The surface covered by this antibody Fv is a patch of helices and adjoining loops on the chaperone modulator CbpM of Gammaproteobacteria, where nonpolar side chains lie among acidic and basic ones. All structures and binding outcomes described here are computational predictions, not measurements.

Target sequence: MANPNLEQLSGLLLDHAQTLSLAELCRCCAIPAEQVLIMVEQGIIEPQETRITTSRWVFASPQILRLKAAMRLQHDLGINIAGAALALDLLDEVKQLRQQLKAYQRRLDTIEAHE

Starting design: VH: QVQLQESGPGLVKPSETLSLTCTVSGGSIDDVVNFWGWIRQPPGKGLEWIGSIDYSGSTYYNPSLKSRVTISVDTSKNQFSLKMNSMTAADTAVYYCARINVKVSRGSRPRLHFVFEYWGQGTLVTVSS VL: QSALTQPPSVSGAPGQRVAISCTGSSANIGTGNGVHWYQQLPRTAPKLLIYGNKYRPSGVPDRFSGSQSGTSASLVITGLQPEDEADYFCQSNPPFLRVSVFGTGTKVTVL

Predicted starting complex, target first:
């Protein structure tokens, strides 16, 4: 059932220091608590602190954006949550490799420019 | 502190519908991270989970009872309820309501444990003509 | 699908160690999702004793411990005391909240 209002998440994340509690996340966007809890258990997202009761959990903006991406992948591609988790991990790896390649290219450009 | 109390009739005639209500105090039923359950225990026997409900009304039922059980929530009254149709003598039991809490253990990733942490005192329901 | 199997009773003298087994299948205990234990004193509601195989909630004495291996779990009571005389139930959750399966129950008698 893909009926969450994900557009409200975007508005709440305008401040880069913004965090949302589990209750705020579920209520503002009609996201079932079950779905968020499964995403934590599957490693898609992570609360800032896990050693406290789940009612006190808060999620920072990068984790909320990752949740939004996971939900969009499931909806747009019709894949299950395990597939969304894999896709997000692979996308993270591609981003890291691209950043490393870009840094490596800058070092080469600097070396060649000294002449 | 969260407290739960069952209420309803102690005697039900065969083939009739049992209706029980659990009143929650010291906490809100509208808490998105807690789940609310019904469990029964026939006299001198073990525990049987009947079903559970979350704050939004999503329900989970024991497959063996699913055809005759309805669980609902009334957030305005801070209550959740059990209806069980077609009662028989085999349904005579102490009926408990409970709050299901999520506990977390540490490891390489969080592990979630769903436990019946807070229980009502129970109410005996006898099915007899 | 069916209840988890526990011995109907175990007994021990004060100070002794008793163990209660809880046997299920690959579909429940064998998933590794955790086993919980409840203590039910006479004429009272059950009380959570152990969750996630081995974790004790606040207020539960350290003489209670638990473990899980394969499709079985075990609750151990060391230093058995008269107030430990009660019924004990294990519980497993399949991968999520959809079905909660209790054990058949074990009566602990303190001699």
């Amino acid at each position: 059932m893909a009926n969450p209002n994900l557009e409200q998440l975007s508005g709440l994340l305008l401040d880069h220091a913004q965090t949302l509690s589990l209750a705020e996340l579920c209520r503002c966007c009609a996201i079932p608590a079950e779905q968020v809890l499964i995403m934590v258990e599957q490693g898609i997202i992570e609360p800032q602190e896990t050693r406290i009761t789940t009612s006190r959990w808060v999620f920072a903006s990068p984790q909320i954006l990752r949740l939004k991406a996971a939900m969009r992948l499931q909806h747009d591609l019709g894949i299950n949550i395990a597939g969304a988790a894999l896709a997000l991990d692979l996308l993270d790896e591609v981003k890291q490799l691209r950043q490393q390649l870009k840094a490596y290219q800058r070092r080469l450009d600097t070396i060649e420019a000294h002449e | 502190q969260v407290q739960l109390q069952e209420s309803g009739p102690g005697l039900v005639k065969p083939s009739e519908t049992l209706s029980l209500t659990c009143t929650v105090s010291g906490g809100s039923i509208d808490d998105v991270v807690n789940f609310w359950g019904w469990i029964r225990q026939p006299p001198g026997k073990g525990l049987e989970w009947i079903g559970s409900i979350d704050y939004s009304g999503s329900t989970y039922y024991n497959p063996s009872l699913k055809s005759r059980v309805t669980i609902s929530v009334d957030t305005s009254k801070n209550q959740f309820s059990l209806k069980m149709n077609s009662m028989t003598a085999a349904d005579t039991a102490v009926y408990y309501c409970a709050r299901i809490n999520v506990k977390v253990s540490r490891g390489s990733r969080p592990r979630l444990h769903f436990v019946f942490e807070y229980w009502g005192q129970g109410t005996l329901v006898t099915v007899s003509s | 699908q069916s209840a988890l199997t526990q011995p109907p009773s175990v007994s021990g003298a004060p100070g002794q160690r008793v163990a209660i087994s809880c046997t299920g299948s690959s579909a429940n205990i064998g998933t590794g999702n955790g086993v919980h234990w409840y203590q039910q004193l006479p004429r009272t509601a059950p009380k959570l004793l152990i969750y996630g195989n081995k974790y004790r909630p606040s207020g539960v004495p350290d003489r209670f411990s638990g473990s899980q291996s394969g499709t079985s779990a075990s609750l151990v009571i060391t230093g058995l005391q008269p107030e430990d005389e009660a019924d004990y139930f294990c519980q497993s959750n399949p991968p999520f909240l959809r079905v909660s399966v209790f054990g058949t129950g074990t009566k602990v008698t303190v001699l």

Antibody residues carry the label VH or VL and are numbered sequentially along each chain; unlabeled residues belong to the target. Each step mutates the working design, the best found up to that point, and is compared with it.

## Step 1: VH Y55S and L112N

VH Tyr55, in CDR-H2, grazes Cys26 and Ile31, while VH Leu112, in CDR-H3, rests against Leu37 and Glu41. Replacing both with smaller polar residues is disfavored by the calculation. The variant cannot be placed reliably on the target. Loss of nonpolar surface is a plausible cause, though either mutation could be responsible.

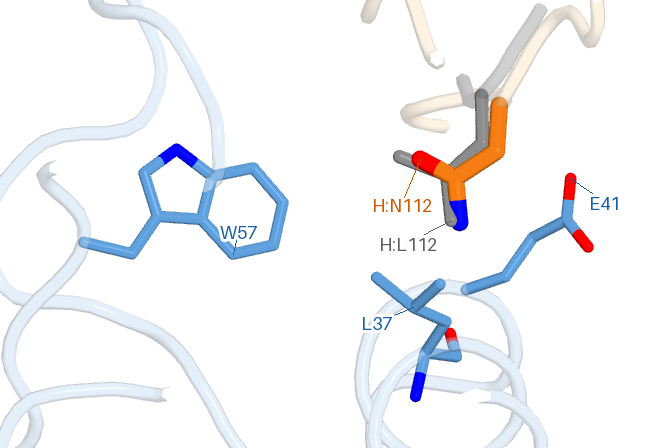
VH L112N near Leu37, Glu41 and Trp57, overlaid on the earlier pose, with the old side chain gray, the new one orange and target residues blue. In every panel, a dashed line is a polar contact in that particular model; the text goes by what most predictions agree on, which may be fewer bonds.

## Step 2: VH P110G and VL F96V

VH Pro110, in CDR-H3, lightly touches Val40, Glu41 and Thr50; VL Phe96, in CDR-L3, lies against Glu34 and Ile38. The double mutant ranks worse, and its placement is uncertain. Glycine may loosen the loop, and valine offers less surface than phenylalanine, but these effects are not separated.

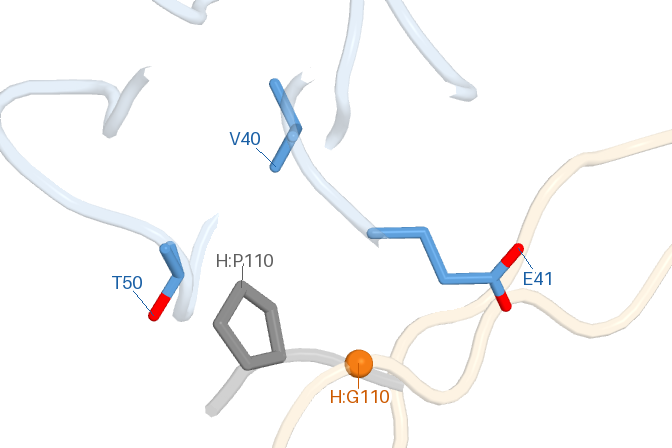
VH P110G overlaid on the earlier pose, with Val40, Glu41 and Thr50.

## Step 3: VH D30S and V33S

Both positions belong to CDR-H1. VH Asp30 holds Arg27 through a salt bridge and a backbone hydrogen bond, and VH Val33 contacts Leu22, Thr54 and Ser55. With serine at both, predicted binding is essentially unchanged. No dependable pose shows why the loss of these side chains is tolerated, and the working design is retained.

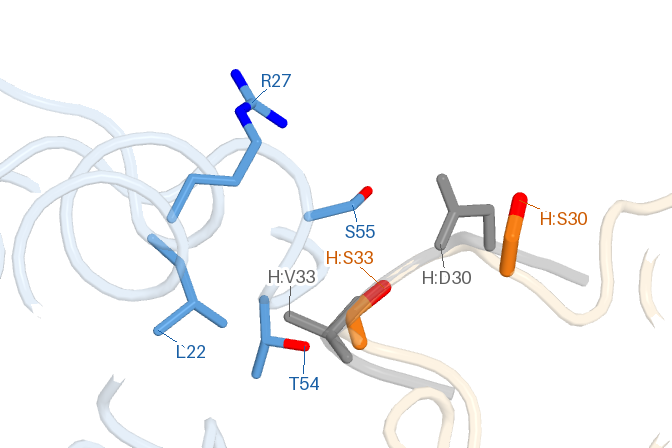
VH D30S and V33S with Leu22, Arg27, Thr54 and Ser55.

## Step 4: VH V32Y and R109S

VH Val32, in CDR-H1, sits against Ala23 and Arg27, whereas VH Arg109, in CDR-H3, only skims Glu41, Gln42 and Gly43. The variant is inferior by the score and has no well-defined position on the target. Tyrosine may be too large for the valine's site, or a positive charge near Glu41 may be missed.

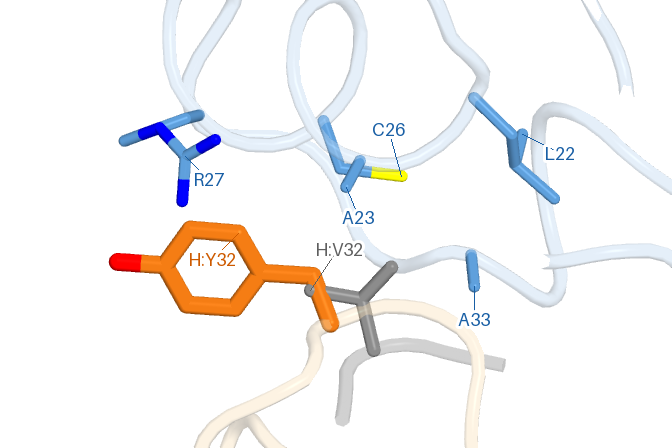
VH V32Y with Leu22, Ala23, Cys26, Arg27 and Ala33.

## Step 5: VH D30W and R109F

Aromatic residues replace VH Asp30, the partner of Arg27, and VH Arg109, which lies near Glu41. Predicted binding is weaker. The resulting pose is too uncertain to interpret, although both mutations remove a charge complementary to the nearby surface.

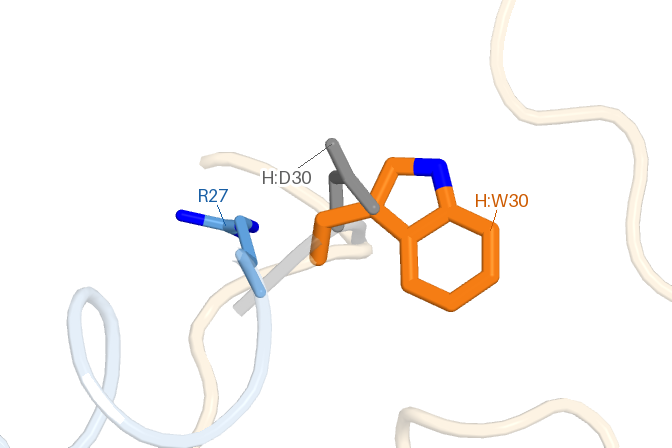
VH D30W overlaid on the earlier pose, beside Arg27.

## Step 6: VL F96W

This mutation enlarges the ring that meets Glu34 and Ile38. The variant ranks about level with the working design and is not adopted. Tryptophan makes no consistent contact with the target, which suggests that the original ring contributes little in this setting.

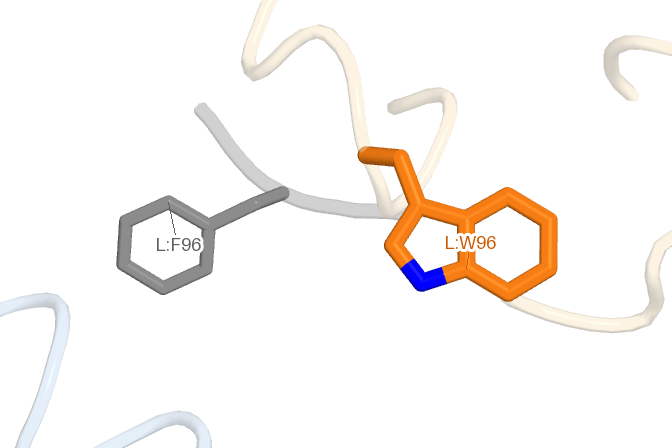
VL F96W, with the old binder overlaid on the new pose and no target residue close enough to draw.

## Step 7: VH D30G and F35P

VH Asp30 pairs with Arg27, while VH Phe35, also in CDR-H1, has no persistent target contact. The calculation disfavors the combination and yields no trustworthy pose. Glycine frees the backbone and proline constrains it, so a distorted loop is one possible explanation.

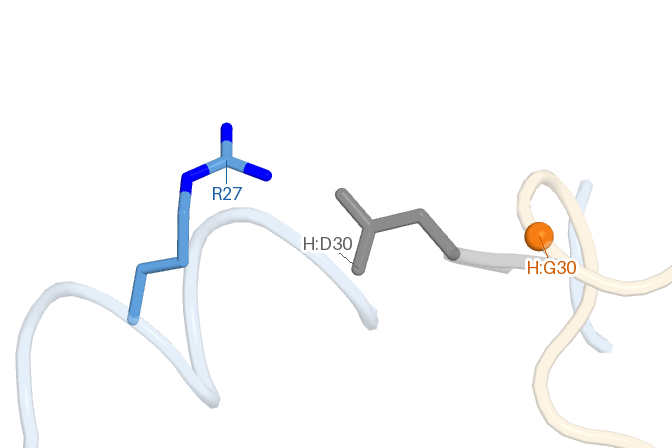
VH D30G beside Arg27.

## Step 8: VH R106G

VH Arg106, in CDR-H3, holds its positive charge close to that of Arg51. With glycine in its place, predicted binding is stronger, and R106G enters the working design.

VH Gly106 only brushes Arg51, but the backbone of VH Gly107 now hydrogen-bonds to Thr50, and VH Arg109 settles against Gly43. Relief of charge repulsion probably lets the loop approach, perhaps helped by glycine's flexibility.

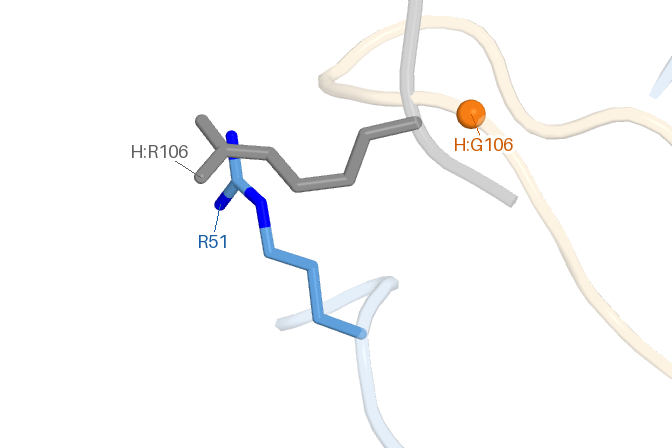
VH R106G beside Arg51.

## Step 9: VH V32E and P110N

In the updated complex, VH Val32 contacts Ala23, Cys26 and Arg27, and VH Pro110 lies against Val40 and Thr50. Making both polar gives a design that ranks worse.

VH Asn110 hydrogen-bonds to the backbone of Val40, and VL Phe96 gains Leu37, but VH Glu32 makes only glancing contacts, even with the oppositely charged Arg27. VH Asp30 loses its bonds to Arg27, and VH Tyr60 its packing with Glu34. The new hydrogen bond apparently fails to offset these losses.

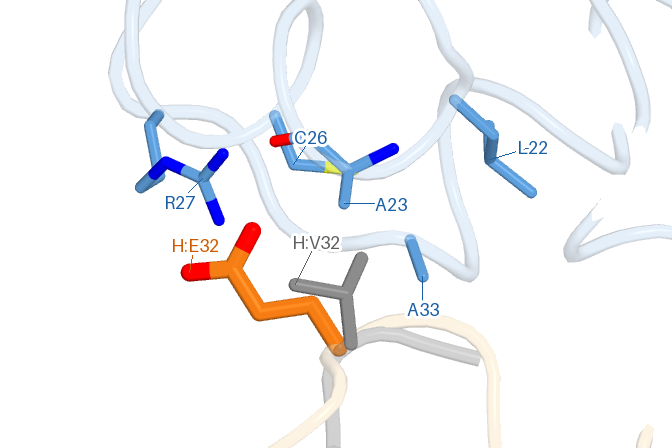
VH V32E with Leu22, Ala23, Cys26, Arg27 and Ala33.

## Step 10: VH V33H and P110I

VH Val33 meets Leu22, Thr54 and Ser55; VH Pro110 meets Val40 and Thr50. The pair of mutations is favored by the calculation, and both are carried forward.

Each new side chain keeps its predecessor's partners. The backbones of VH Gly106 and VH Gly107 now hydrogen-bond to Arg51, while the bond to Thr50 and the contact with Gly43 disappear. Larger side chains may fill these sites better and reseat CDR-H3, but neither mutation can be credited alone.

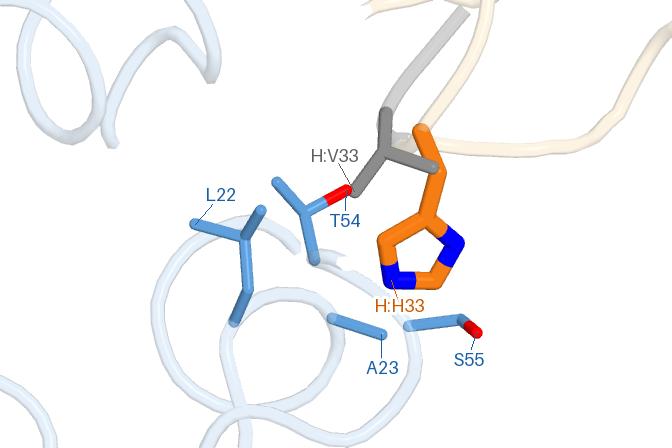
VH V33H with Leu22, Ala23, Thr54 and Ser55.

## Step 11: VH V32A

VH Val32, now touching Leu22, Ala23, Cys26 and Arg27, is trimmed to alanine. By the score, the result is inferior.

Alanine reaches only Ala23. VH Asp30 loses its backbone bond to Arg27, and in CDR-H3, VH Val104 and VH Ile110 part from Trp57 and Thr50, respectively. Together with the tyrosine and glutamate variants, this suggests a site suited to a medium-sized nonpolar residue.

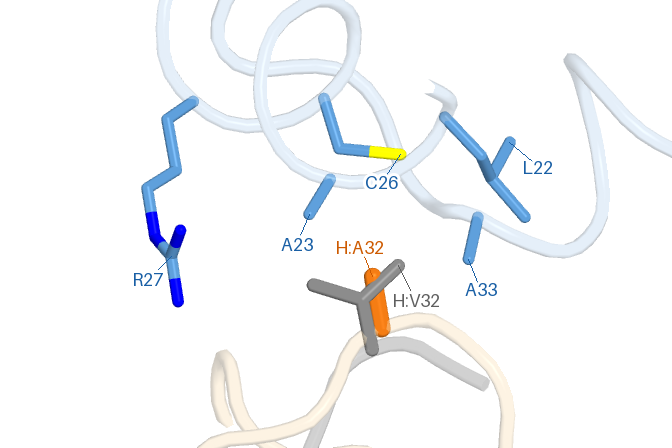
VH V32A with Leu22, Ala23, Cys26, Arg27 and Ala33.

## Step 12: VH F35Y and V104A

VH Phe35 by now rests on Leu37, and VH Val104 on Trp57. Adding a hydroxyl to the first and shortening the second produces a variant that ranks better and becomes the working design.

VH Tyr35 keeps Leu37 and hydrogen-bonds to Glu34. VH Ala104 keeps Trp57 and forms a backbone-to-backbone hydrogen bond with Ile52. VH His33 trades packing for a hydrogen bond at Thr54, and VH Tyr55 contacts Ala33 and bonds to its backbone. The contact of VH Val32 with Leu22 and the bond from VH Gly106 to Arg51 are lost. The hydroxyl and a closer backbone approach may both contribute.

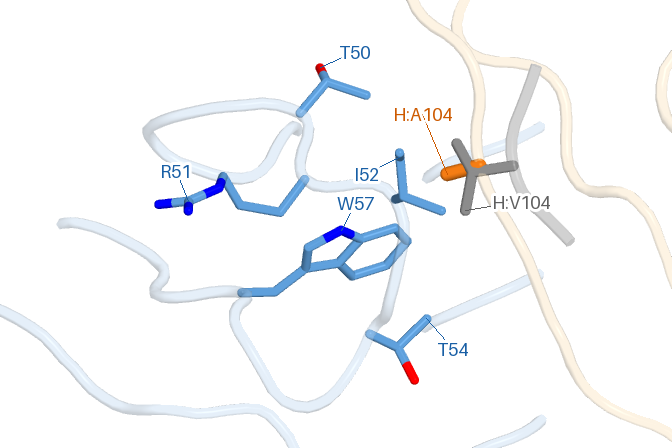
VH V104A with Thr50, Arg51, Ile52, Thr54 and Trp57.

## Step 13: VH A104I

Isoleucine replaces the alanine that touches Trp57 and pairs with the backbone of Ile52. Predicted binding is much weaker.

The Trp57 contact survives, but the backbone pairing does not. The hydrogen bonds of VH His33 and VH Tyr35 also go, as does the packing of VH Tyr55, although VH Tyr60 bonds to Glu34 and VH Gly106 to Arg51. Valine likewise lacked the Ile52 bond, so a branched side chain probably holds the two backbones apart.

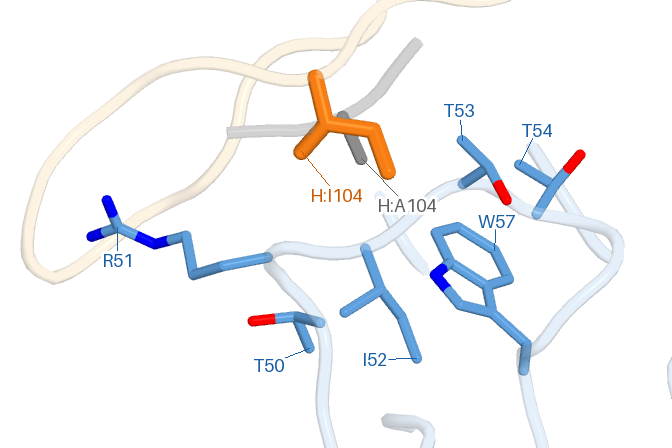
VH A104I with Thr50, Arg51, Ile52, Thr53, Thr54 and Trp57.

## Step 14: VH Y35A

VH Tyr35 covers Leu37 and hydrogen-bonds to Glu34. The calculation strongly disfavors alanine here, and the binder can no longer be placed with confidence. Ring and hydroxyl are removed together, so the result points to the importance of the whole side chain without dividing the credit.

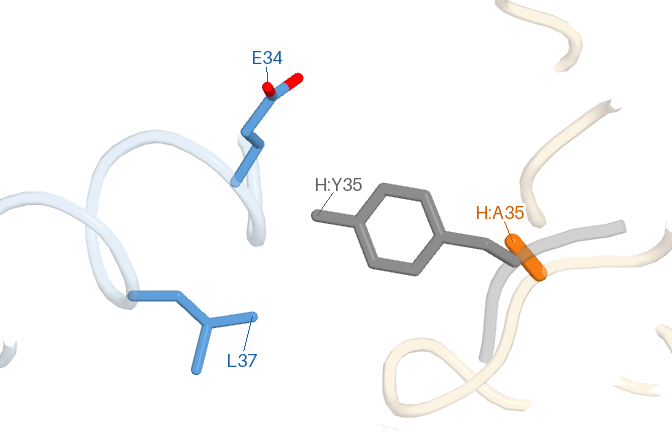
VH Y35A with Glu34 and Leu37.

## Step 15: VL L97G

VL Leu97, in CDR-L3, makes no lasting contact with the target. The glycine variant ranks worse.

Glycine also stays clear of the target, yet the interface shifts. VH Tyr35 loses Glu34 and Leu37, and VH Val32 loses Cys26, while VH Tyr60 and VL Phe96 gain interactions with Glu34 and VH Leu112 a backbone bond to Glu41. The leucine may support neighboring loops, an indirect role that its contacts cannot establish.

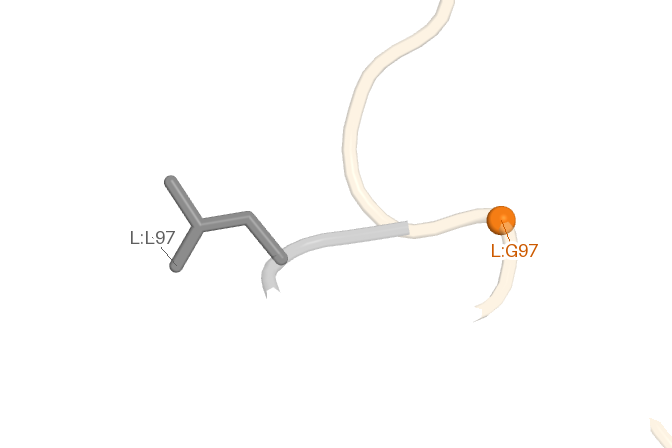
VL L97G, with the old binder overlaid on the new pose and no target residue close enough to draw.

## The resulting design

The best design is that of step 12, carrying VH V33H, F35Y, V104A, R106G and P110I. It ranks far better than the start, and its interface is predicted with confidence.

Final design: VH: QVQLQESGPGLVKPSETLSLTCTVSGGSIDDVHNYWGWIRQPPGKGLEWIGSIDYSGSTYYNPSLKSRVTISVDTSKNQFSLKMNSMTAADTAVYYCARINVKASGGSRIRLHFVFEYWGQGTLVTVSS VL: QSALTQPPSVSGAPGQRVAISCTGSSANIGTGNGVHWYQQLPRTAPKLLIYGNKYRPSGVPDRFSGSQSGTSASLVITGLQPEDEADYFCQSNPPFLRVSVFGTGTKVTVL

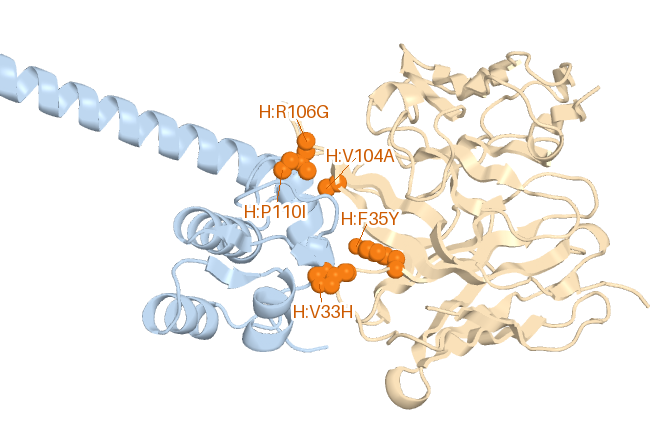
The whole final complex, with the target pale blue, the binder pale orange and side chains that differ from the start as orange spheres.

## What the target asks of a binder

On the helical part of the site, the predictions favor tyrosine at VH 35, covering Leu37 and bonding to Glu34, and a medium-sized nonpolar residue at VH 32 against Ala23 and Cys26. Histidine at VH 33 fits beside Thr54, though it was tested only with P110I. In the final model, VH Leu112 and VH Phe114 also cover Leu37, VH Tyr55 bonds to the backbone of Ala33, and VL Arg98 forms salt bridges with Glu34 and Glu41.

Along the target's loop, the predictions favor close approach: alanine at VH 104 for backbone pairing with Ile52, glycine at VH 106 beside Arg51, and a nonpolar residue such as isoleucine at VH 110 against Val40, Pro47 and Thr50. They argue against positive charge facing Arg51, branched bulk at VH 104, truncation at VH 32 or VH 35, and glycine at VL 97, even though that position lies off the contact surface.